Q: Which surface of the target, an HTH arsR-type domain-containing protein from candidate-phyla bacteria, does this nanobody cover?

The target: MNNLQLHEQYLKVLASKKRLHILLYLRRNKLATVNELADAIDLKKQATSKHLRILRLAKIVKPNKKGLFVKYRLALPQEKMVRQVLSVIQ

The starting binder: QVQLVESGGGLVQAGGSLRLSCAASGIIFRSAHMAWYRQDPGKQRALVARISIFGNIYYDDSVKGRFTISRDNAKNTVHLQMNSLKPEDTAVYYCNAASLALNGEYWGQGTQVTVSS

Modelled complex:
């Protein structure tokens, strides 16, 4: 896989209204459960979890298991591309 | 079938060095985020170092300046150079890969690092 294909793959992760909404919510609120995110972006829990898996595998978000609950946050360090996209779309 | 095989662990005196290696197969290595985690007895695995597909590197504060993560995309390997080892570094170290292309996260079986005082 060449460098252009790697960048295309990452840009496709960000090319989703629902995934961008998740990221903006986490920037504002710091931590959220799947249920909180599902409510915020107007999706069912299962669909929200699929978006979160994509973001987690891209290392854009990080799950934190606390007892029985998983709360998500933006990953640190964050990729420059992700930071720049989020700064532009506010 | 994805396989991550760690090597390079062992027993070393405090102040010594070890080089951990992880050989990956069955994965598009260049498109995988690679990491080293450690596990202490009775605790959850904790991130030690990560190297992204773009080459961005993270270190836990406890190892910063002593450990160096690197990847060799030609040989499908990730390494952890561990210098100035302390007894507190004693743990099982795990190689980790996260791949969007395979829609999965993968773990090695782990390698023991023991640092004697």
């Amino acid at each position: 896989m060449n460098n252009l294909q790697l960048h295309e793959q990452y840009l496709k992760v960000l090319a989703s209204k629902k995934r961008l909404h998740i990221l903006l919510y986490l920037r504002r609120n710091k931590l959220a459960t799947v249920n909180e995110l599902a409510d915020a972006i107007d999706l069912k829990k299962q669909a929200t979890s699929k978006h979160l898996r994509i973001l987690r595998l891209a290392k854009i978000v990080k799950p934190n298991k606390k007892g029985l609950f998983v709360k998500y946050r933006l990953a640190l360090p964050q990729e420059k591309m992700v930071r720049q996209v989020l700064s532009v779309i506010q | 079938q994805v396989q991550l095989v760690e090597s390079g662990g062992g027993l070393v005196q405090a102040g010594g060095s070890l080089r951990l290696s992880c050989a990956a197969s069955g994965i598009i290595f260049r498109s995988a985020h690679m990491a080293w985690y450690r596990q202490d007895p009775g605790k959850q695995r904790a991130l030690v170092a990560r190297i992204s597909i773009f080459g961005n590197i993270y270190y836990d504060d406890s190892v910063k300046g002593r450990f160096t993560i690197s990847r060799d995309n030609a040989k499908n390997t990730v390494h952890l150079q561990m210098n100035s080892l302390k007894p507190e570094d004693t743990a099982v170290y795990y190689c980790n890969a996260a791949s969007l292309a395979l829609n999965g996260e993968y773990w090695g079986q782990g390698t023991q690092v023991t640092v004697s005082s």

A: It covers the target's N-terminus, helical stretches around Tyr10 and Leu57, and a loop containing Pro77 and Glu79. The complexes are computer models, so every structure and outcome here is predicted rather than measured. Numbering is sequential along each chain, with no antibody scheme.

Q: The binder's Arg30, in CDR1, rests against the target's Leu6. What happens to binding with Arg30Asn?

A: It probably improves, and this mutant becomes the best design so far. Asn30 touches the target's Met1 and hydrogen-bonds to its backbone. A short, neutral amide may suit the chain end better than a long cation.

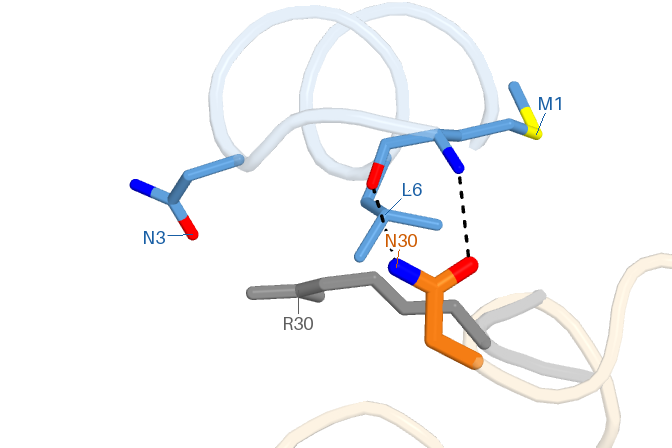
Arg30Asn near the target's Met1, Asn3 and Leu6, with the old side chain gray, the new one orange and target residues blue. The close-ups each come from a single predicted structure, whose polar contacts are dashed; the text goes by what most predictions agree on, which may be fewer bonds.

Q: Gly104, in CDR3, grazes the target's Arg53 and Leu57. Does Gly104Glu match, exceed or fall short of the best design so far?

A: It is predicted to fall short. Glu104 forms a salt bridge with Arg53, but the binder's Leu100 trades the target's Val13 for Tyr10. A side chain here may shift the loop at a cost the bridge cannot repay.

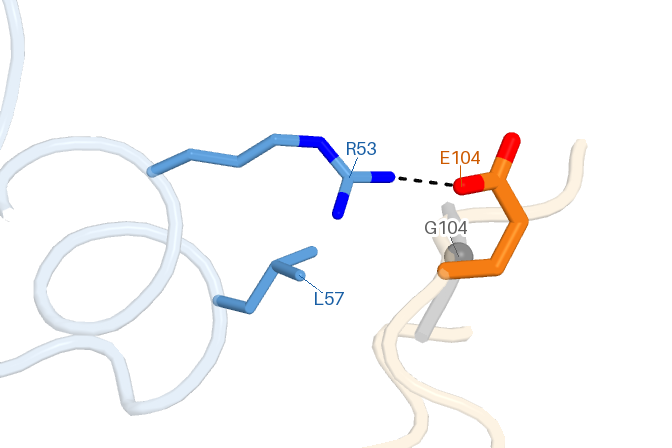
Gly104Glu beside the target's Arg53 and Leu57.

Q: Phe54, in CDR2, lies against the target's Leu6, His7, Tyr10 and Glu79. Does Phe54Leu raise, lower or preserve binding?

A: It lowers predicted binding sharply, and no reliable pose emerges. Leucine is still hydrophobic, but probably cannot span this patch as a flat ring does.

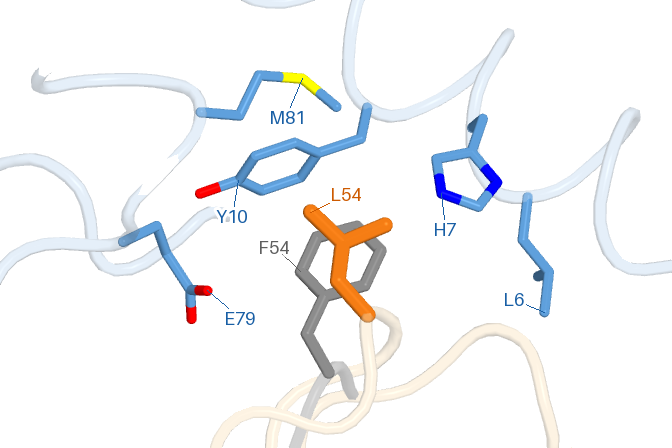
Phe54Leu among the target's Leu6, His7, Tyr10 and Glu79.

Q: Ser31, in CDR1, touches the target's Met1, and Asn103, in CDR3, hydrogen-bonds through its backbone to the target's Arg53. What do Ser31Ile and Asn103Ser do together?

A: They severely impair modelled binding and leave the pose uncertain. Isoleucine may crowd the N-terminus, or serine may unsettle CDR3, but the effects cannot be separated.

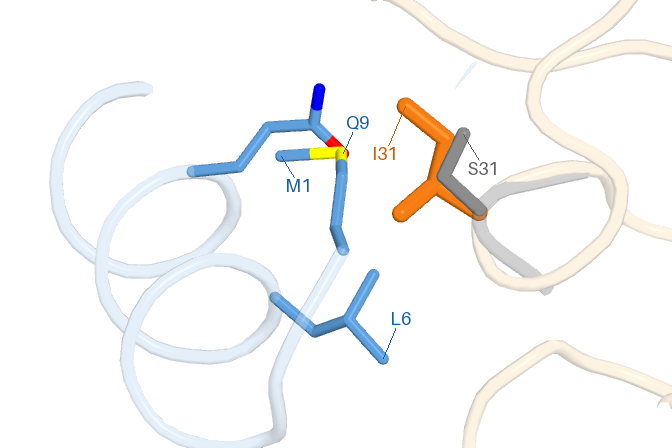
Ser31Ile, overlaid on the earlier design's pose, near the target's Met1, Leu6 and Gln9.

Q: Ser52, in CDR2, hydrogen-bonds to the target's Glu79, while Glu105, in CDR3, forms salt bridges with the target's Arg56 and Lys59. What comes of Ser52Ile with Glu105Asp?

A: Binding is expected to weaken greatly, with no trustworthy placement of the binder. Isoleucine lacks the hydroxyl and aspartate has less reach, so either could be responsible.

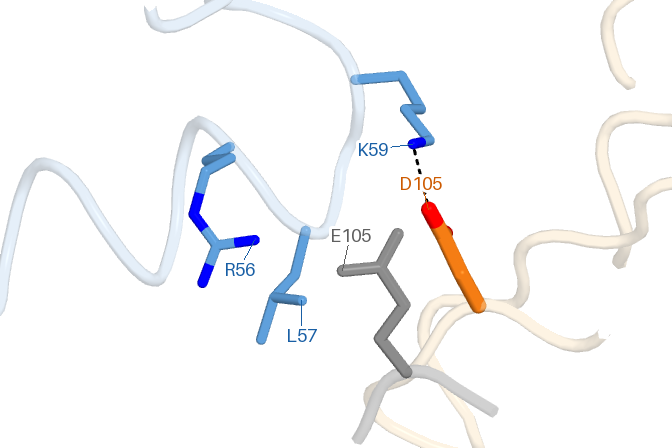
Glu105Asp near the target's Arg56, Leu57 and Lys59.

Q: Tyr58, in CDR2, leans on the target's Pro77, and Gly104 skims its Arg53 and Leu57. Does Tyr58Asn with Gly104Gln undermine the best design so far?

A: Yes, heavily, in the prediction. Asn58 still meets Pro77 and Gln104 hydrogen-bonds to Arg53, but the binder's Leu100 leaves the target's Val13 and Leu57 for Tyr10. That resembles the shift with Glu104, though losing a ring against proline may also matter.

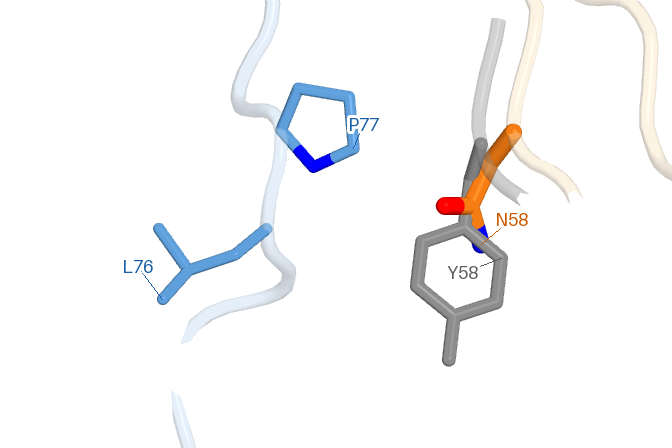
Tyr58Asn beside the target's Leu76 and Pro77.

Q: Ser99, in CDR3, only brushes the target's Leu57. How does binding respond to Ser99Arg?

A: It probably deteriorates a great deal, and the model finds no dependable pose. Arginine may be too large for this spot in the loop.

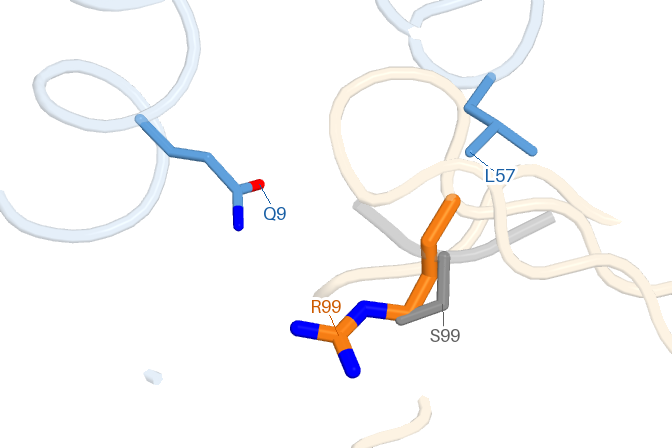
Ser99Arg, overlaid on the earlier design's pose, near the target's Gln9 and Leu57.

Q: How does Phe54Gln compare, replacing the ring that meets the target's Leu6, His7, Tyr10 and Glu79?

A: It falls far short in the prediction, again without a credible pose. A flexible polar chain seems no better a substitute for the ring than leucine.

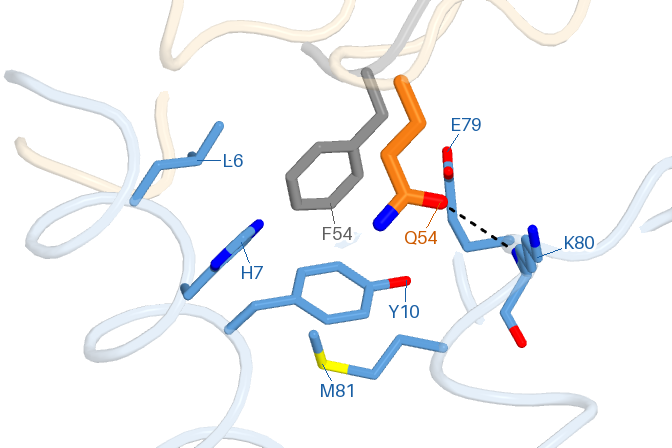
Phe54Gln among the target's Leu6, His7, Tyr10 and Glu79.

Q: Does Ser99Asp, at that light contact with the target's Leu57, raise, lower or preserve binding?

A: It lowers computed binding. Asp99 still just grazes Leu57, while the binder's Ser31 loses Met1 and its Leu100 swaps Val13 for Tyr10. With both charges disfavored, this position probably suits something small and neutral.

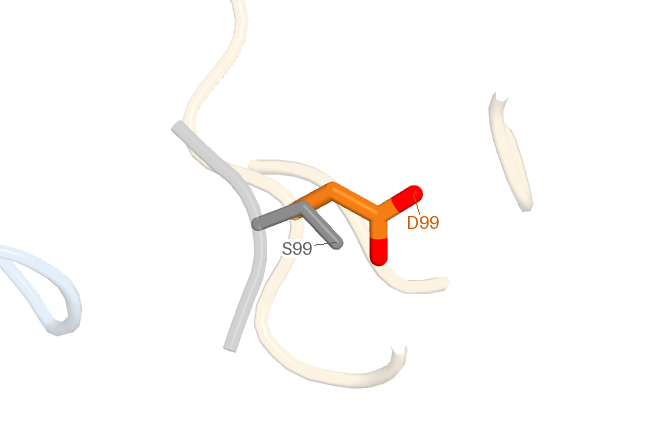
Ser99Asp, with no target residue close enough to be drawn.

Q: What does Glu105Gln do, given the glutamate's salt bridges to the target's Arg56 and Lys59?

A: It is predicted to impair binding. Gln105 makes only glancing contact with the target's Leu57 and Lys59, and the binder's Asn56 gives up a hydrogen bond to Glu79 while gaining contact with Pro77. Glutamine is about the same size, so the missing charge is the likely cause.

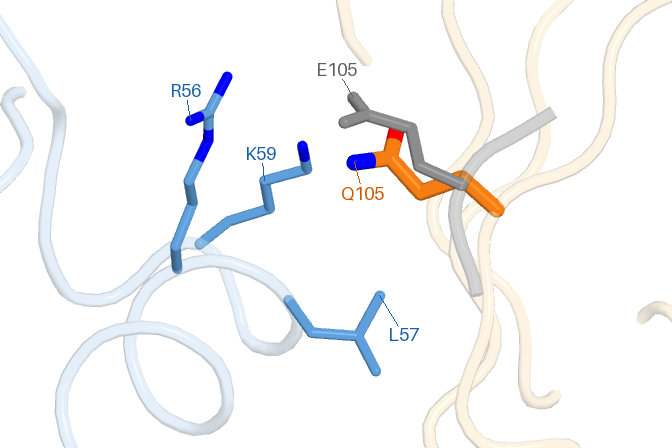
Glu105Gln near the target's Arg56, Leu57 and Lys59.

Q: His33, in CDR1, sits against the target's Tyr10, Ala58 and Lys59, hydrogen-bonding to Tyr10 and the Ala58 backbone. What is the effect of His33Phe?

A: It strengthens modelled binding and is carried forward. Phe33 keeps all three neighbors without the hydrogen bonds, although the binder's Ile53 slips away from Tyr10. A larger nonpolar ring probably fills this site well enough to outweigh those losses.

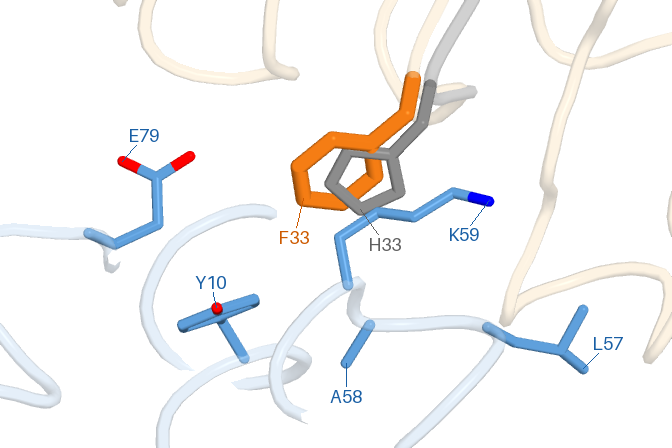
His33Phe among the target's Tyr10, Ala58 and Lys59.

Q: The binder's Ile57, in CDR2, has no steady contact with the target. Does Ile57Leu undermine the best design so far?

A: No, it is expected to keep pace, and it is not adopted. The new leucine scarcely reaches the target's Pro77, so a similar side chain at this edge probably matters little.

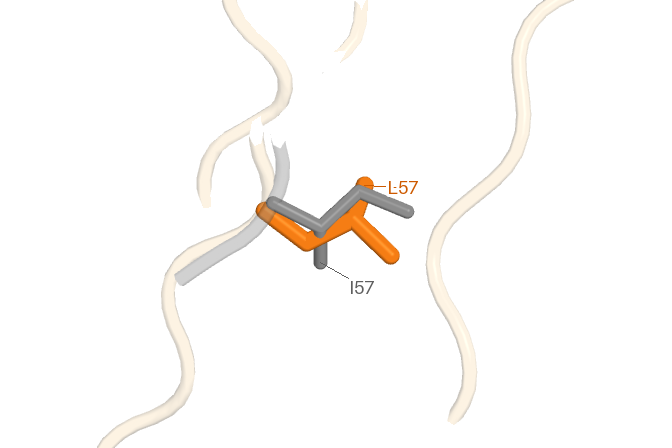
Ile57Leu, with no target residue close enough to be drawn.

Q: The binder's Ile53, in CDR2, now just skims the target's Leu6 and Tyr10. What happens when Ile53Met accompanies Ile57Leu at that peripheral position?

A: Binding probably improves, and both edits are kept. Met53 settles against Tyr10 and the leucine again grazes Pro77, while the binder's Asn30 loses its close fit against Met1. Since Ile57Leu alone is neutral, the gain likely comes from methionine's longer, flexible reach.

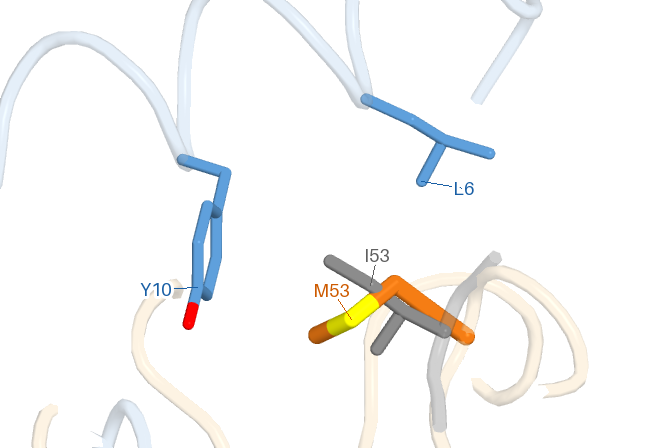
Ile53Met beside the target's Leu6 and Tyr10.

Q: Asn103 hydrogen-bonds to the target's Arg53 through both backbone and side chain. Does Asn103Asp retain, exceed or fall short of the current binding?

A: It roughly retains it in the model, so the best design so far stands. Asp103 keeps the backbone bond and forms a salt bridge, but the binder's Met53 loses Tyr10. The changes may cancel, or the bridge may add little over a hydrogen bond.

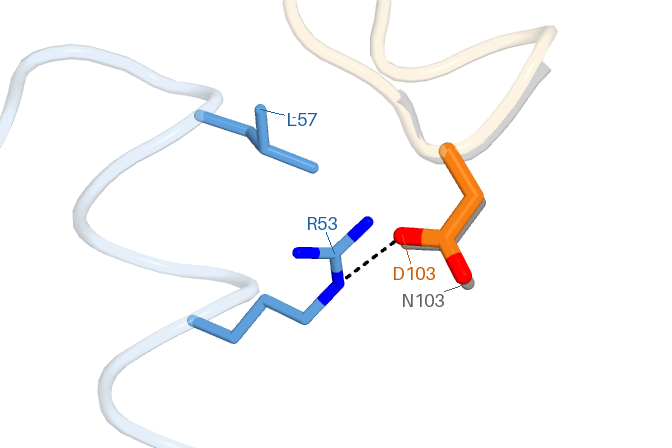
Asn103Asp beside the target's Arg53 and Leu57.

Q: Ser31 touches the target's Met1, and Leu100, in CDR3, nestles among its Gln9, Val13, Leu57 and Ala58. Does Ser31Tyr with Leu100Tyr raise, lower or preserve binding?

A: It lowers predicted binding greatly. Tyr31 adds Leu6 and Gln9, Tyr100 adds Tyr10, and the binder's Asn30 and Phe33 gain contact with Met1 and Glu79 respectively. Yet Ile28 loses Met1, Asn30 loses its hydrogen bond, and Met53 loses Tyr10. The added bulk may displace well-fitted neighbors, though neither edit can be singled out.

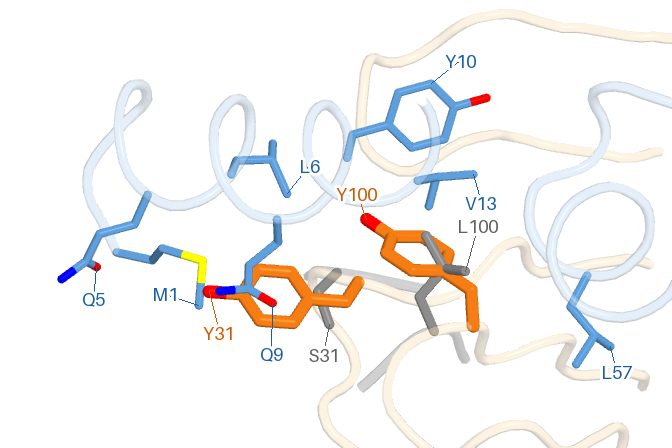
Leu100Tyr and Ser31Tyr near the target's Met1, Leu6, Gln9, Tyr10, Val13 and Leu57.

Q: What does Phe54Tyr do where the ring meets the target's Leu6, His7, Tyr10 and Glu79?

A: It impairs computed binding. Tyr54 hydrogen-bonds to His7 and keeps its other neighbors except Leu6, while the binder's Asn30 regains its fit against Met1. Keeping the ring seems to preserve a pose, but the hydroxyl may draw it off Leu6.

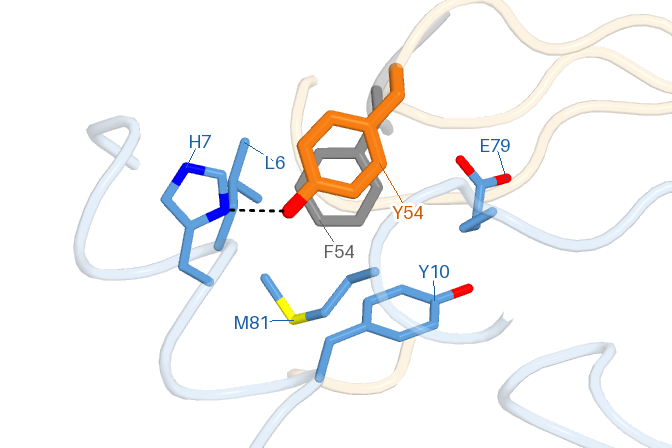
Phe54Tyr among the target's Leu6, His7, Tyr10 and Glu79.

Q: Which design is best overall?

A: The one combining Arg30Asn, His33Phe, Ile53Met and Ile57Leu. It is predicted to bind far better than the start, with a confidently modelled interface.

Its sequence: QVQLVESGGGLVQAGGSLRLSCAASGIIFNSAFMAWYRQDPGKQRALVARISMFGNLYYDDSVKGRFTISRDNAKNTVHLQMNSLKPEDTAVYYCNAASLALNGEYWGQGTQVTVSS

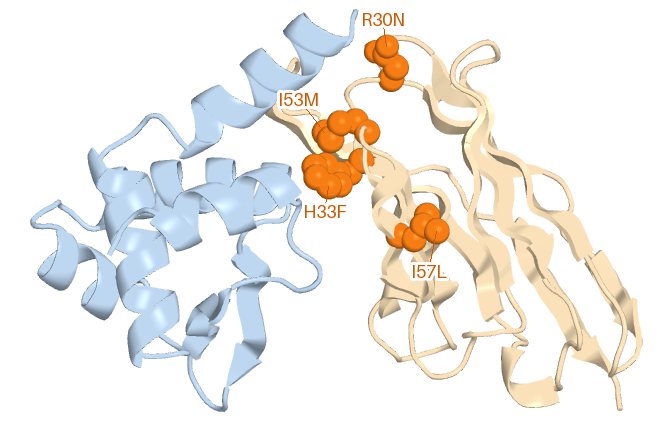
The final complex, with the target pale blue, the binder pale orange and side chains that differ from the start as orange spheres.

Q: What does this target want from a binder?

A: The predictions favor nonpolar side chains around the target's Tyr10: phenylalanine at binder positions 33 and 54, and methionine at 53. The binder's Leu100 covers the neighboring Val13, Leu57 and Ala58, and its Tyr58 rests on Pro77, though neither is changed on its own.

Among polar contacts, they favor the binder's Asn30 at the Met1 backbone and Glu105 between Arg56 and Lys59. The binder's Ser52 holds Glu79, and either asparagine or aspartate at position 103 serves the target's Arg53.

They disfavor replacing Phe54, removing the charge at 105, putting a charge at 99 or giving Gly104 a long polar side chain. Bulk at 31 and 100 is suspect, though only on the evidence of paired edits. Here, a new hydrogen bond or salt bridge tends not to improve predicted binding when it comes at the expense of nonpolar packing.